# Nanobody substitutions against the UPF0102 protein F2652_04175

The starting design was a 122-residue nanobody, modelled against a helical face and a strand of the Actinomycetes UPF0102 protein F2652_04175, whose sequence here may represent one domain. All structures and binding effects described are computed predictions, not experimental findings.

Target sequence: MNQETGKRGEVLAAAFLERAGLEILDRNWRCAAGEIDLLVRDGATIAAIEVKTRTTGRTGHPLEAITPRKLHRLHLLLRMWVYEKELRGYDRLRVDGLAITLLPKVFIDYRKGI

Starting nanobody: QVQLVESGGGLVQAGGSLRLSCAASGLISSLIFIGWFRQAPGKEREFVAAIYTGGTTDYADSVKGRFTISRDNSKNTQYLQMNSLKPEDTAVYYCAALAPRRSGGYRTEQYWGQGTQVTVSS

A model of the two together, with the target as the first chain:
């Protein structure tokens, strides 16, 4: 995935999540252990969003690229982010996937709690 | 559930300008973006420009600085101002919009207009 495709995917992801009523808390957060694409508030839930963008619909769903090891790491990273920000006022943590296909037409598939 | 009607295409000499319009109707309160794609003969449809609900705009590298997208919410119409046109801009231009299939839904559907021809002569 080239940089232009990734940037377009992130703009689409942010617009979709905001239209869906979620509050974006942070973007492209990085630490020594890895990175989180988006952090959002969904009511009393704080979620880390893994965004997967590709140019065309090929074999398999884009979210199939999220391995069990990656998912486990995303949960760890989310706890680290919450700790770093000293975030309060939430009941649960969640990891979500947001699949974006750009061509031949834009298709978004958002899955809460992957 | 979203209908899109383009207008403003035509023939123009290189260096000239055109303004495309796209009027949107139907279930338009949930639009994530509205924008333009284009398709030249023998080529695949490609992204040109979009304006998102929050007002953020995005452009293909090939048109940055020459094309400007804007929106008139009172008329549910968006515009693509195309300046400094080149023969390479010759294509059918399609208005496109992205919206959830239903309010609060997790999947989206992209809608297309019928297309309007833009021809740039040298």
């Amino acid at each position: 995935m080239n940089q232009e495709t990734g940037k377009r995917g992130e703009v689409l992801a942010a617009a979709f999540l905001e239209r869906a009523g979620l509050e974006i808390l942070d973007r492209n957060w990085r630490c020594a252990a890895g990175e989180i694409d988006l952090l959002v508030r969904d009511g009393a839930t704080i979620a880390a969003i893994e965004v997967k963008t590709r140019t065309t619909g090929r074999t398999g769903h884009p979210l199939e690229a999220i391995t069990p090891r990656k998912l486990h790491r995303l949960h760890l990273l989310l706890r680290m982010w919450v700790y770093e920000k000293e975030l309060r006022g939430y009941d649960r943590l969640r990891v979500d996937g947001l699949a974006i296909t750009l061509l031949p037409k834009v298709f978004i598939d958002y899955r809460k709690g992957i | 559930q979203v209908q899109l009607v383009e207008s403003g295409g035509g023939l123009v000499q290189a260096g000239g300008s055109l303004r495309l319009s796209c009027a949107a109707s139907g279930l338009i309160s949930s639009l994530i973006f509205i924008g333009w794609f284009r398709q030249a003969p023998g080529k695949e449809r490609e992204f040109v420009a979009a304006i998102y609900t929050g007002g953020t705009t995005d452009y293909a590298d090939s048109v940055k600085g020459r094309f400007t997208i804007s929106r008139d919410n009172s008329k549910n119409t968006q515009y693509l101002q195309m300046n400094s046109l080149k023969p390479e801009d010759t294509a059918v231009y399609y208005c496109a919009a992205l919206a959830p299939r239903r309010s609060g839904g997790y999947r989206t559907e992209q809608y297309w207009g019928q297309g309007t021809q833009v021809t740039v002569s040298s």

Residues are numbered sequentially along each chain, not by an antibody scheme. The binder's CDR1 and CDR2 covered the helical face, with Ile32 against target Ala15, Phe16 and Arg19, and framework Phe47 rested on target Arg8. CDR3 ran alongside the target's strand, where binder Tyr106 and Thr108 formed backbone hydrogen bonds with target Tyr110 and Ile108, respectively. Each step modified the running best and was compared with it.

## Step 1: D58F and Y106L

Binder Asp58, in CDR2, only grazed target Arg8, while CDR3 Tyr106 lay against target Tyr110 and Lys112. With both replaced, predicted binding was far weaker, and the starting design was kept. The variant had no reliable pose, so neither substitution could be singled out as the cause.

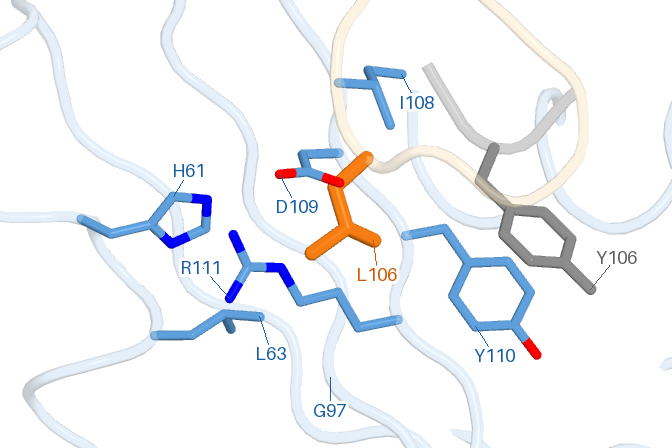
Y106L laid onto the earlier design's pose near target Ile108, Asp109, Tyr110 and Arg111, with the old side chain gray, the new one orange and target residues blue. Each close-up shows one of several predicted models, with close polar atoms joined by dashes; only those that persist from model to model count as bonds in the text.

## Step 2: L31T and Y106E

The binder's CDR1 Leu31 brushed target Arg19, and Tyr106 again supplied the packing on target Tyr110 and Lys112. Computed binding went down sharply, and the pair was discarded. No dependable pose emerged. Both substitutions exchanged hydrophobic surface for a more polar group, which may have been costly at either site.

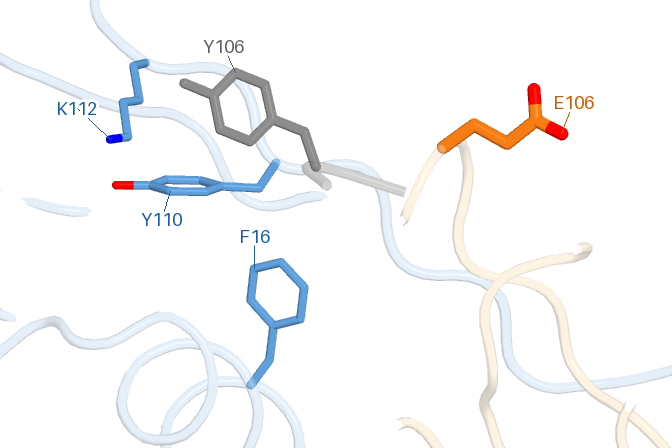
Y106E laid onto the earlier design's pose, with target Phe16, Tyr110 and Lys112.

## Step 3: T108F

Besides hydrogen bonding to the strand, binder Thr108 nestled against target Phe16 and Ile108. Phenylalanine was predicted to diminish binding greatly and was not retained. The model could not place the variant with confidence, but a large ring probably had little room where the two backbones met.

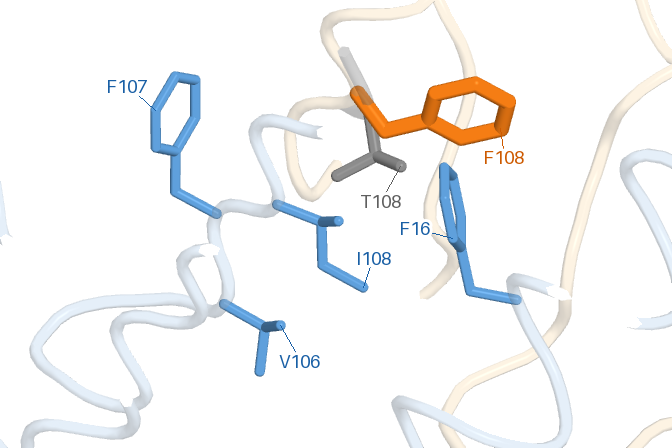
T108F with target Phe16, Val106, Phe107 and Ile108.

## Step 4: F33Y

In CDR1, binder Phe33 contacted target Leu12 and Val106. Adding a hydroxyl group was predicted to boost binding, and this variant became the running best. Tyr33 kept the contact with Leu12 but left Val106. Elsewhere, binder Glu109 gained a salt bridge to target Lys105, and binder Gln110 lost its hydrogen bond to the backbone of target Val106. With no hydrogen bond from Tyr33 to the target, the benefit may have come from a shift in CDR3.

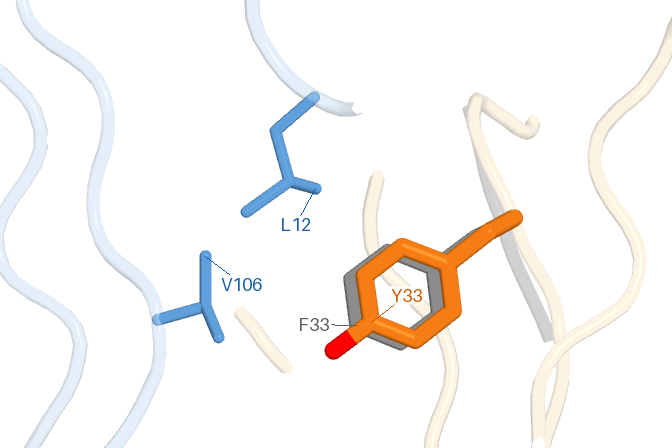
F33Y with target Leu12 and Val106.

## Step 5: T108S

Serine retained the hydroxyl of binder Thr108 but removed a methyl group from a side chain wedged against target Phe16 and Ile108. Predicted binding was much weaker, so threonine stayed. Although the pose was too uncertain to interpret, this design may have depended on that small piece of hydrophobic packing.

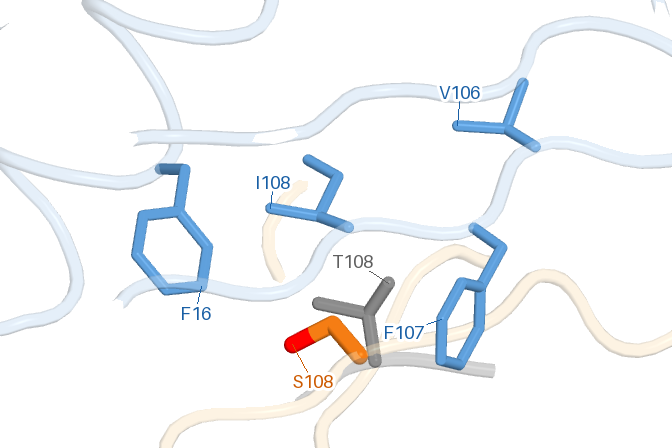
T108S with target Phe16, Val106, Phe107 and Ile108.

## Step 6: L98V

Binder Leu98, near the start of CDR3, reached target Val106 and Ile108. Shortening it to valine sent computed binding steeply down, and the running best was unchanged. There was no trustworthy pose, but valine plausibly fell short of this hydrophobic patch.

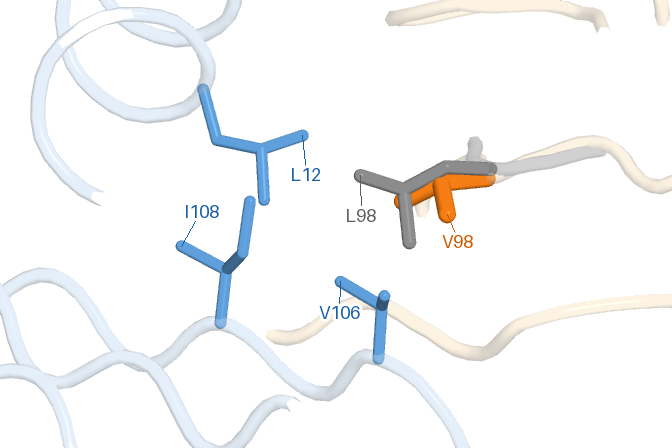
L98V with target Leu12, Val106 and Ile108.

## Step 7: T53L

The binder's CDR2 Thr53 leaned on target Arg19. Leucine here was predicted to diminish binding severely and was dropped. The variant found no convincing pose. A bulkier side chain without a hydroxyl may have fitted poorly beside the arginine or disturbed the CDR2 loop.

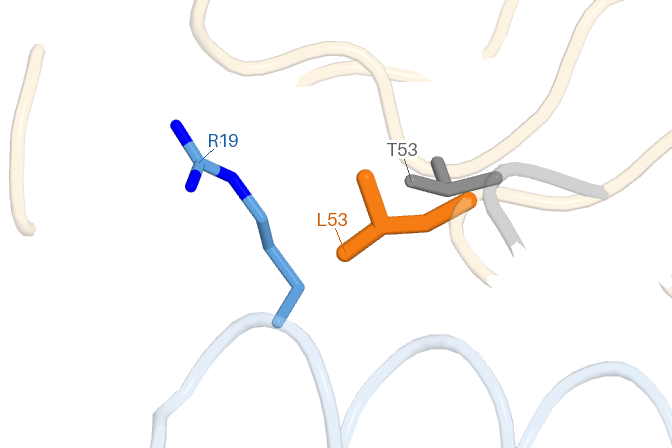
T53L beside target Arg19.

## Step 8: D58L

Binder Asp58 still made only glancing contact with target Arg8. With leucine in its place, predicted binding was stronger, and the substitution was carried forward. Leu58 packed against target Lys7, Arg8 and Val11, and binder Thr53 gained contact with target Ala15. Lysine and arginine have long hydrocarbon stems beneath their charged tips, and together with valine these probably offered leucine a hydrophobic surface.

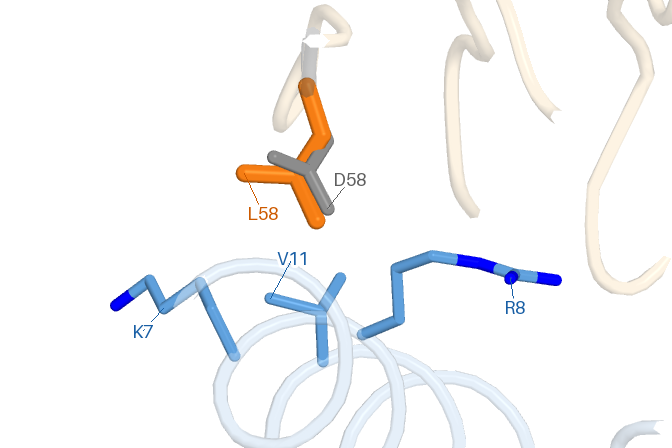
D58L with target Lys7, Arg8 and Val11.

## Step 9: P100L and T108S

In CDR3, binder Pro100 had no lasting contact with the target, whereas Thr108 sat against target Phe16 and Ile108. Computed binding went up, and both substitutions entered the running best.

Leu100 covered target Phe16, Arg19 and Ala20. Ser108 kept the hydrogen bonds and packing with target Ile108 but lost Phe16. Binder Tyr106 now reached target Phe16 and Ala20, and binder Thr53 traded its contact with target Ala15 for a hydrogen bond to Arg19. Binder Leu98 drew away from target Ile108.

T108S alone had been predicted to diminish binding greatly in step 5, so Leu100 may have compensated by covering Phe16. However, Leu58 had also arrived since then, and P100L was never tried alone.

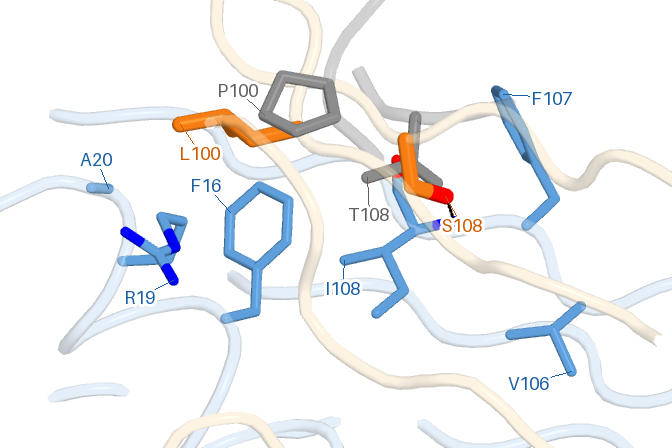
P100L and T108S with target Phe16, Arg19, Ala20 and Ile108.

## Step 10: Q110Y

Binder Gln110, late in CDR3, rested on the target's loop residues Lys105 and Val106. Tyrosine made predicted binding far weaker and was rejected. No reliable pose was obtained, though a rigid ring may have been difficult to accommodate against this loop.

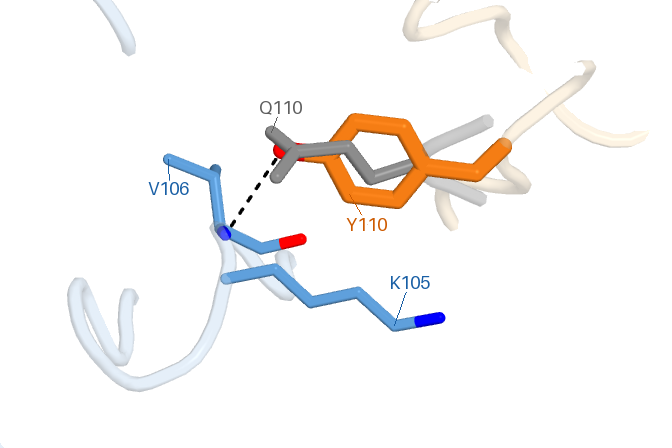
Q110Y with target Lys105 and Val106.

## Step 11: L58P and E109Y

Binder Leu58 lay on target Lys7, Arg8 and Val11, while CDR3 Glu109 no longer held any steady contact. The pair was predicted to diminish binding greatly and was set aside. Pro58 lost contact with the target, and Tyr109 merely skimmed target Val106 and Phe107. Losing the leucine's packing was a likely cause, although the two effects were not separated.

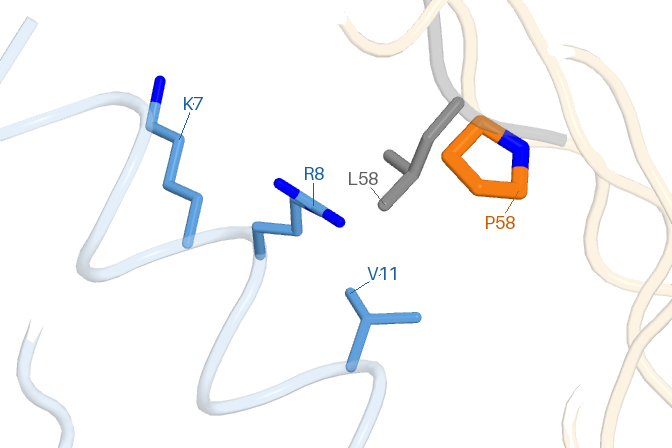
L58P with target Lys7, Arg8 and Val11.

## Step 12: L58E and Q110M

These substitutions altered binder Leu58, on target Lys7, Arg8 and Val11, and binder Gln110, on target Lys105 and Val106. Computed binding went down, and neither was kept. Glu58 formed a salt bridge with Arg8 and still touched Val11, but lost Lys7, while Met110 preserved the loop contacts. Binder Asp61 also lost a backbone hydrogen bond to target Glu4. The new salt bridge, perhaps exposed to water, evidently did not offset the combined losses.

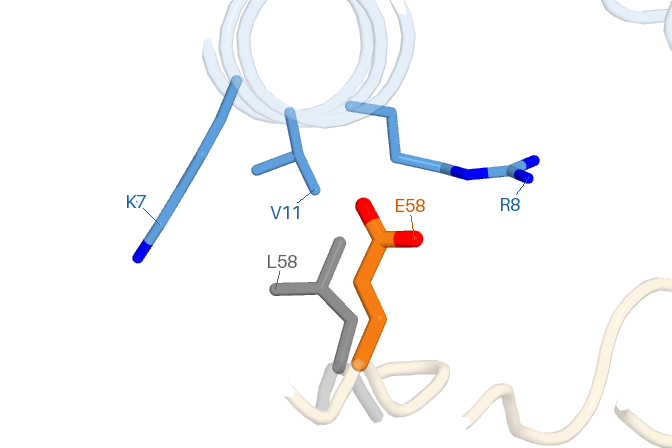
L58E with target Lys7, Arg8 and Val11.

## Step 13: R107H

The binder's CDR3 Arg107 lay on target Phe107 and formed a salt bridge with target Asp109, but was also near the like charge of target Arg111. Histidine left predicted binding about the same, and arginine was retained. His107 kept only the Phe107 contact, so the lost attraction and the relieved repulsion may have roughly cancelled.

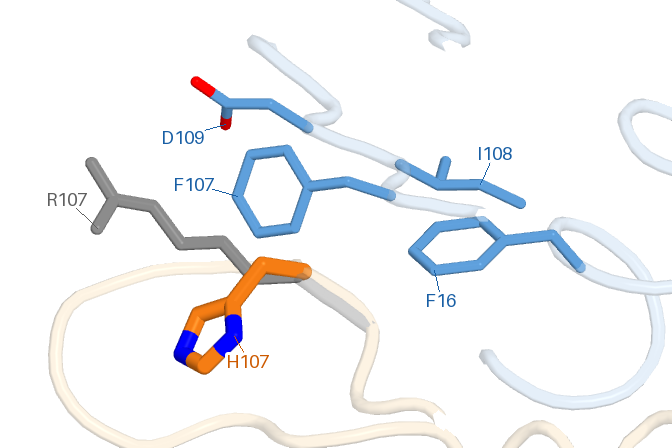
R107H with target Phe16, Phe107, Ile108 and Asp109.

## Step 14: R102Y and Q110N

Binder Arg102, in CDR3, lightly touched target Arg19 and Ala20, and binder Gln110 packed against target Lys105 and Val106. Together the substitutions gave weaker predicted binding and were not adopted. Tyr102 only grazed Ala20. Asn110 hydrogen bonded to the Val106 backbone but packed only on Lys105. Binder Arg107 also lost target Phe107, and framework Trp112 lost target Lys105. The shorter asparagine may have loosened this edge, though a contribution from Tyr102 could not be excluded.

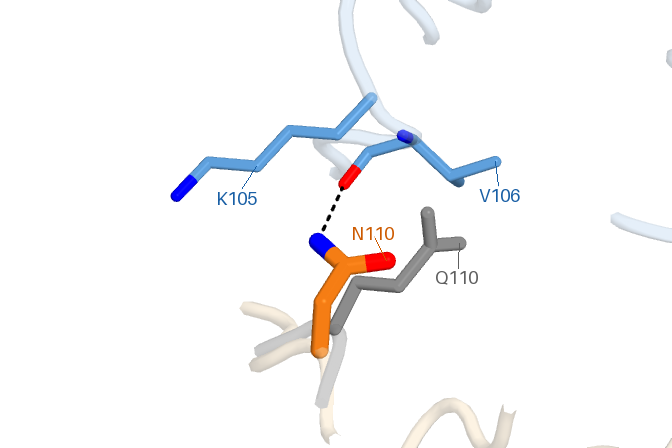
Q110N with target Lys105 and Val106.

## Step 15: R102T

Here binder Arg102, with its marginal contacts to target Arg19 and Ala20, was replaced alone. Computed binding was essentially unchanged, and the running best stood. Thr102 made no persistent contact, suggesting that this side chain contributed little.

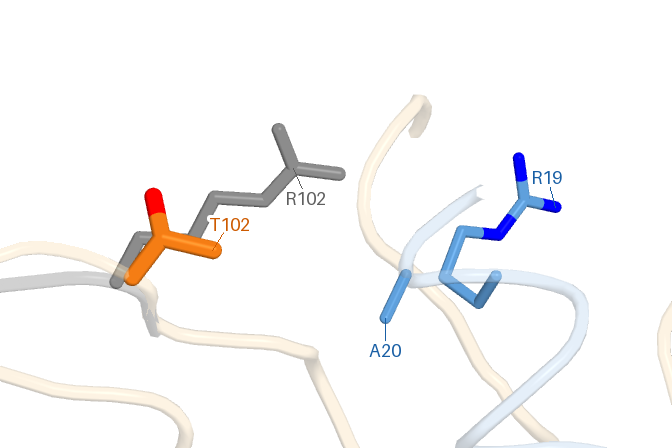
R102T near target Arg19 and Ala20.

## Step 16: Y52M and Y106I

The binder's CDR2 Tyr52 covered target Val11, Leu12 and Ala15, while Tyr106 contacted target Phe16, Ala20, Tyr110 and Lys112. Replacing both was predicted to boost binding, and the pair was kept. Met52 preserved the same contacts, and Ile106 retained all but Ala20, along with the backbone hydrogen bond to Tyr110. Binder Thr56 gained contact with target Val11, and binder Leu98 regained target Ile108.

Flexible methionine may have let CDR2 settle closer, and isoleucine's preference for strands may have suited the backbone pairing, but neither was tested alone. Despite steps 1 and 2, position 106 did not need an aromatic ring in this setting.

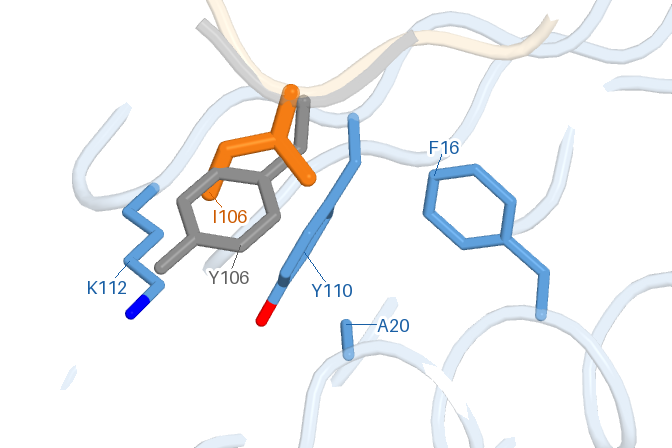
Y106I with target Phe16, Ala20, Tyr110 and Lys112.

## The final design and what the predictions favor

The overall best design carried F33Y, Y52M, D58L, P100L, Y106I and T108S. Its predicted binding was far stronger than that of the starting design, and its interface was modelled with confidence.

Final nanobody: QVQLVESGGGLVQAGGSLRLSCAASGLISSLIYIGWFRQAPGKEREFVAAIMTGGTTLYADSVKGRFTISRDNSKNTQYLQMNSLKPEDTAVYYCAALALRRSGGIRSEQYWGQGTQVTVSS

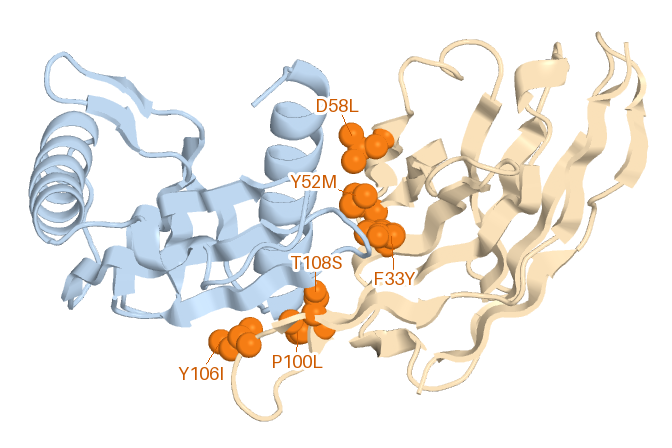
The final complex, with the target pale blue, the binder pale orange and side chains that differ from the start shown as orange spheres.

On the target's helical face, the predictions favored hydrophobic coverage. Binder Leu58 lay over target Lys7, Arg8 and Val11, binder Met52 and Tyr33 met at target Leu12, and binder Ile32 and Leu100 covered target Phe16 and Arg19. Even beside basic residues, leucine at position 58 was preferred to aspartate.

Along the strand, they favored backbone pairing with target Ile108 and Tyr110, supported by a hydrophobic residue at binder position 106 and a small hydroxyl-bearing one at 108. Serine served there only in designs that also had Leu58 and Leu100. Binder Leu98 suited target Val106 and Ile108, and no variant that replaced binder Gln110 matched the running best. Binder positions 102 and 107 were more forgiving, accepting threonine and histidine, respectively.

The predictions argued against large rings at binder positions 108 and 110, a shorter side chain at 98 and leucine at 53. Less certainly, because these came with other substitutions, they disfavored giving up the hydrophobic packing at 58 for proline or glutamate.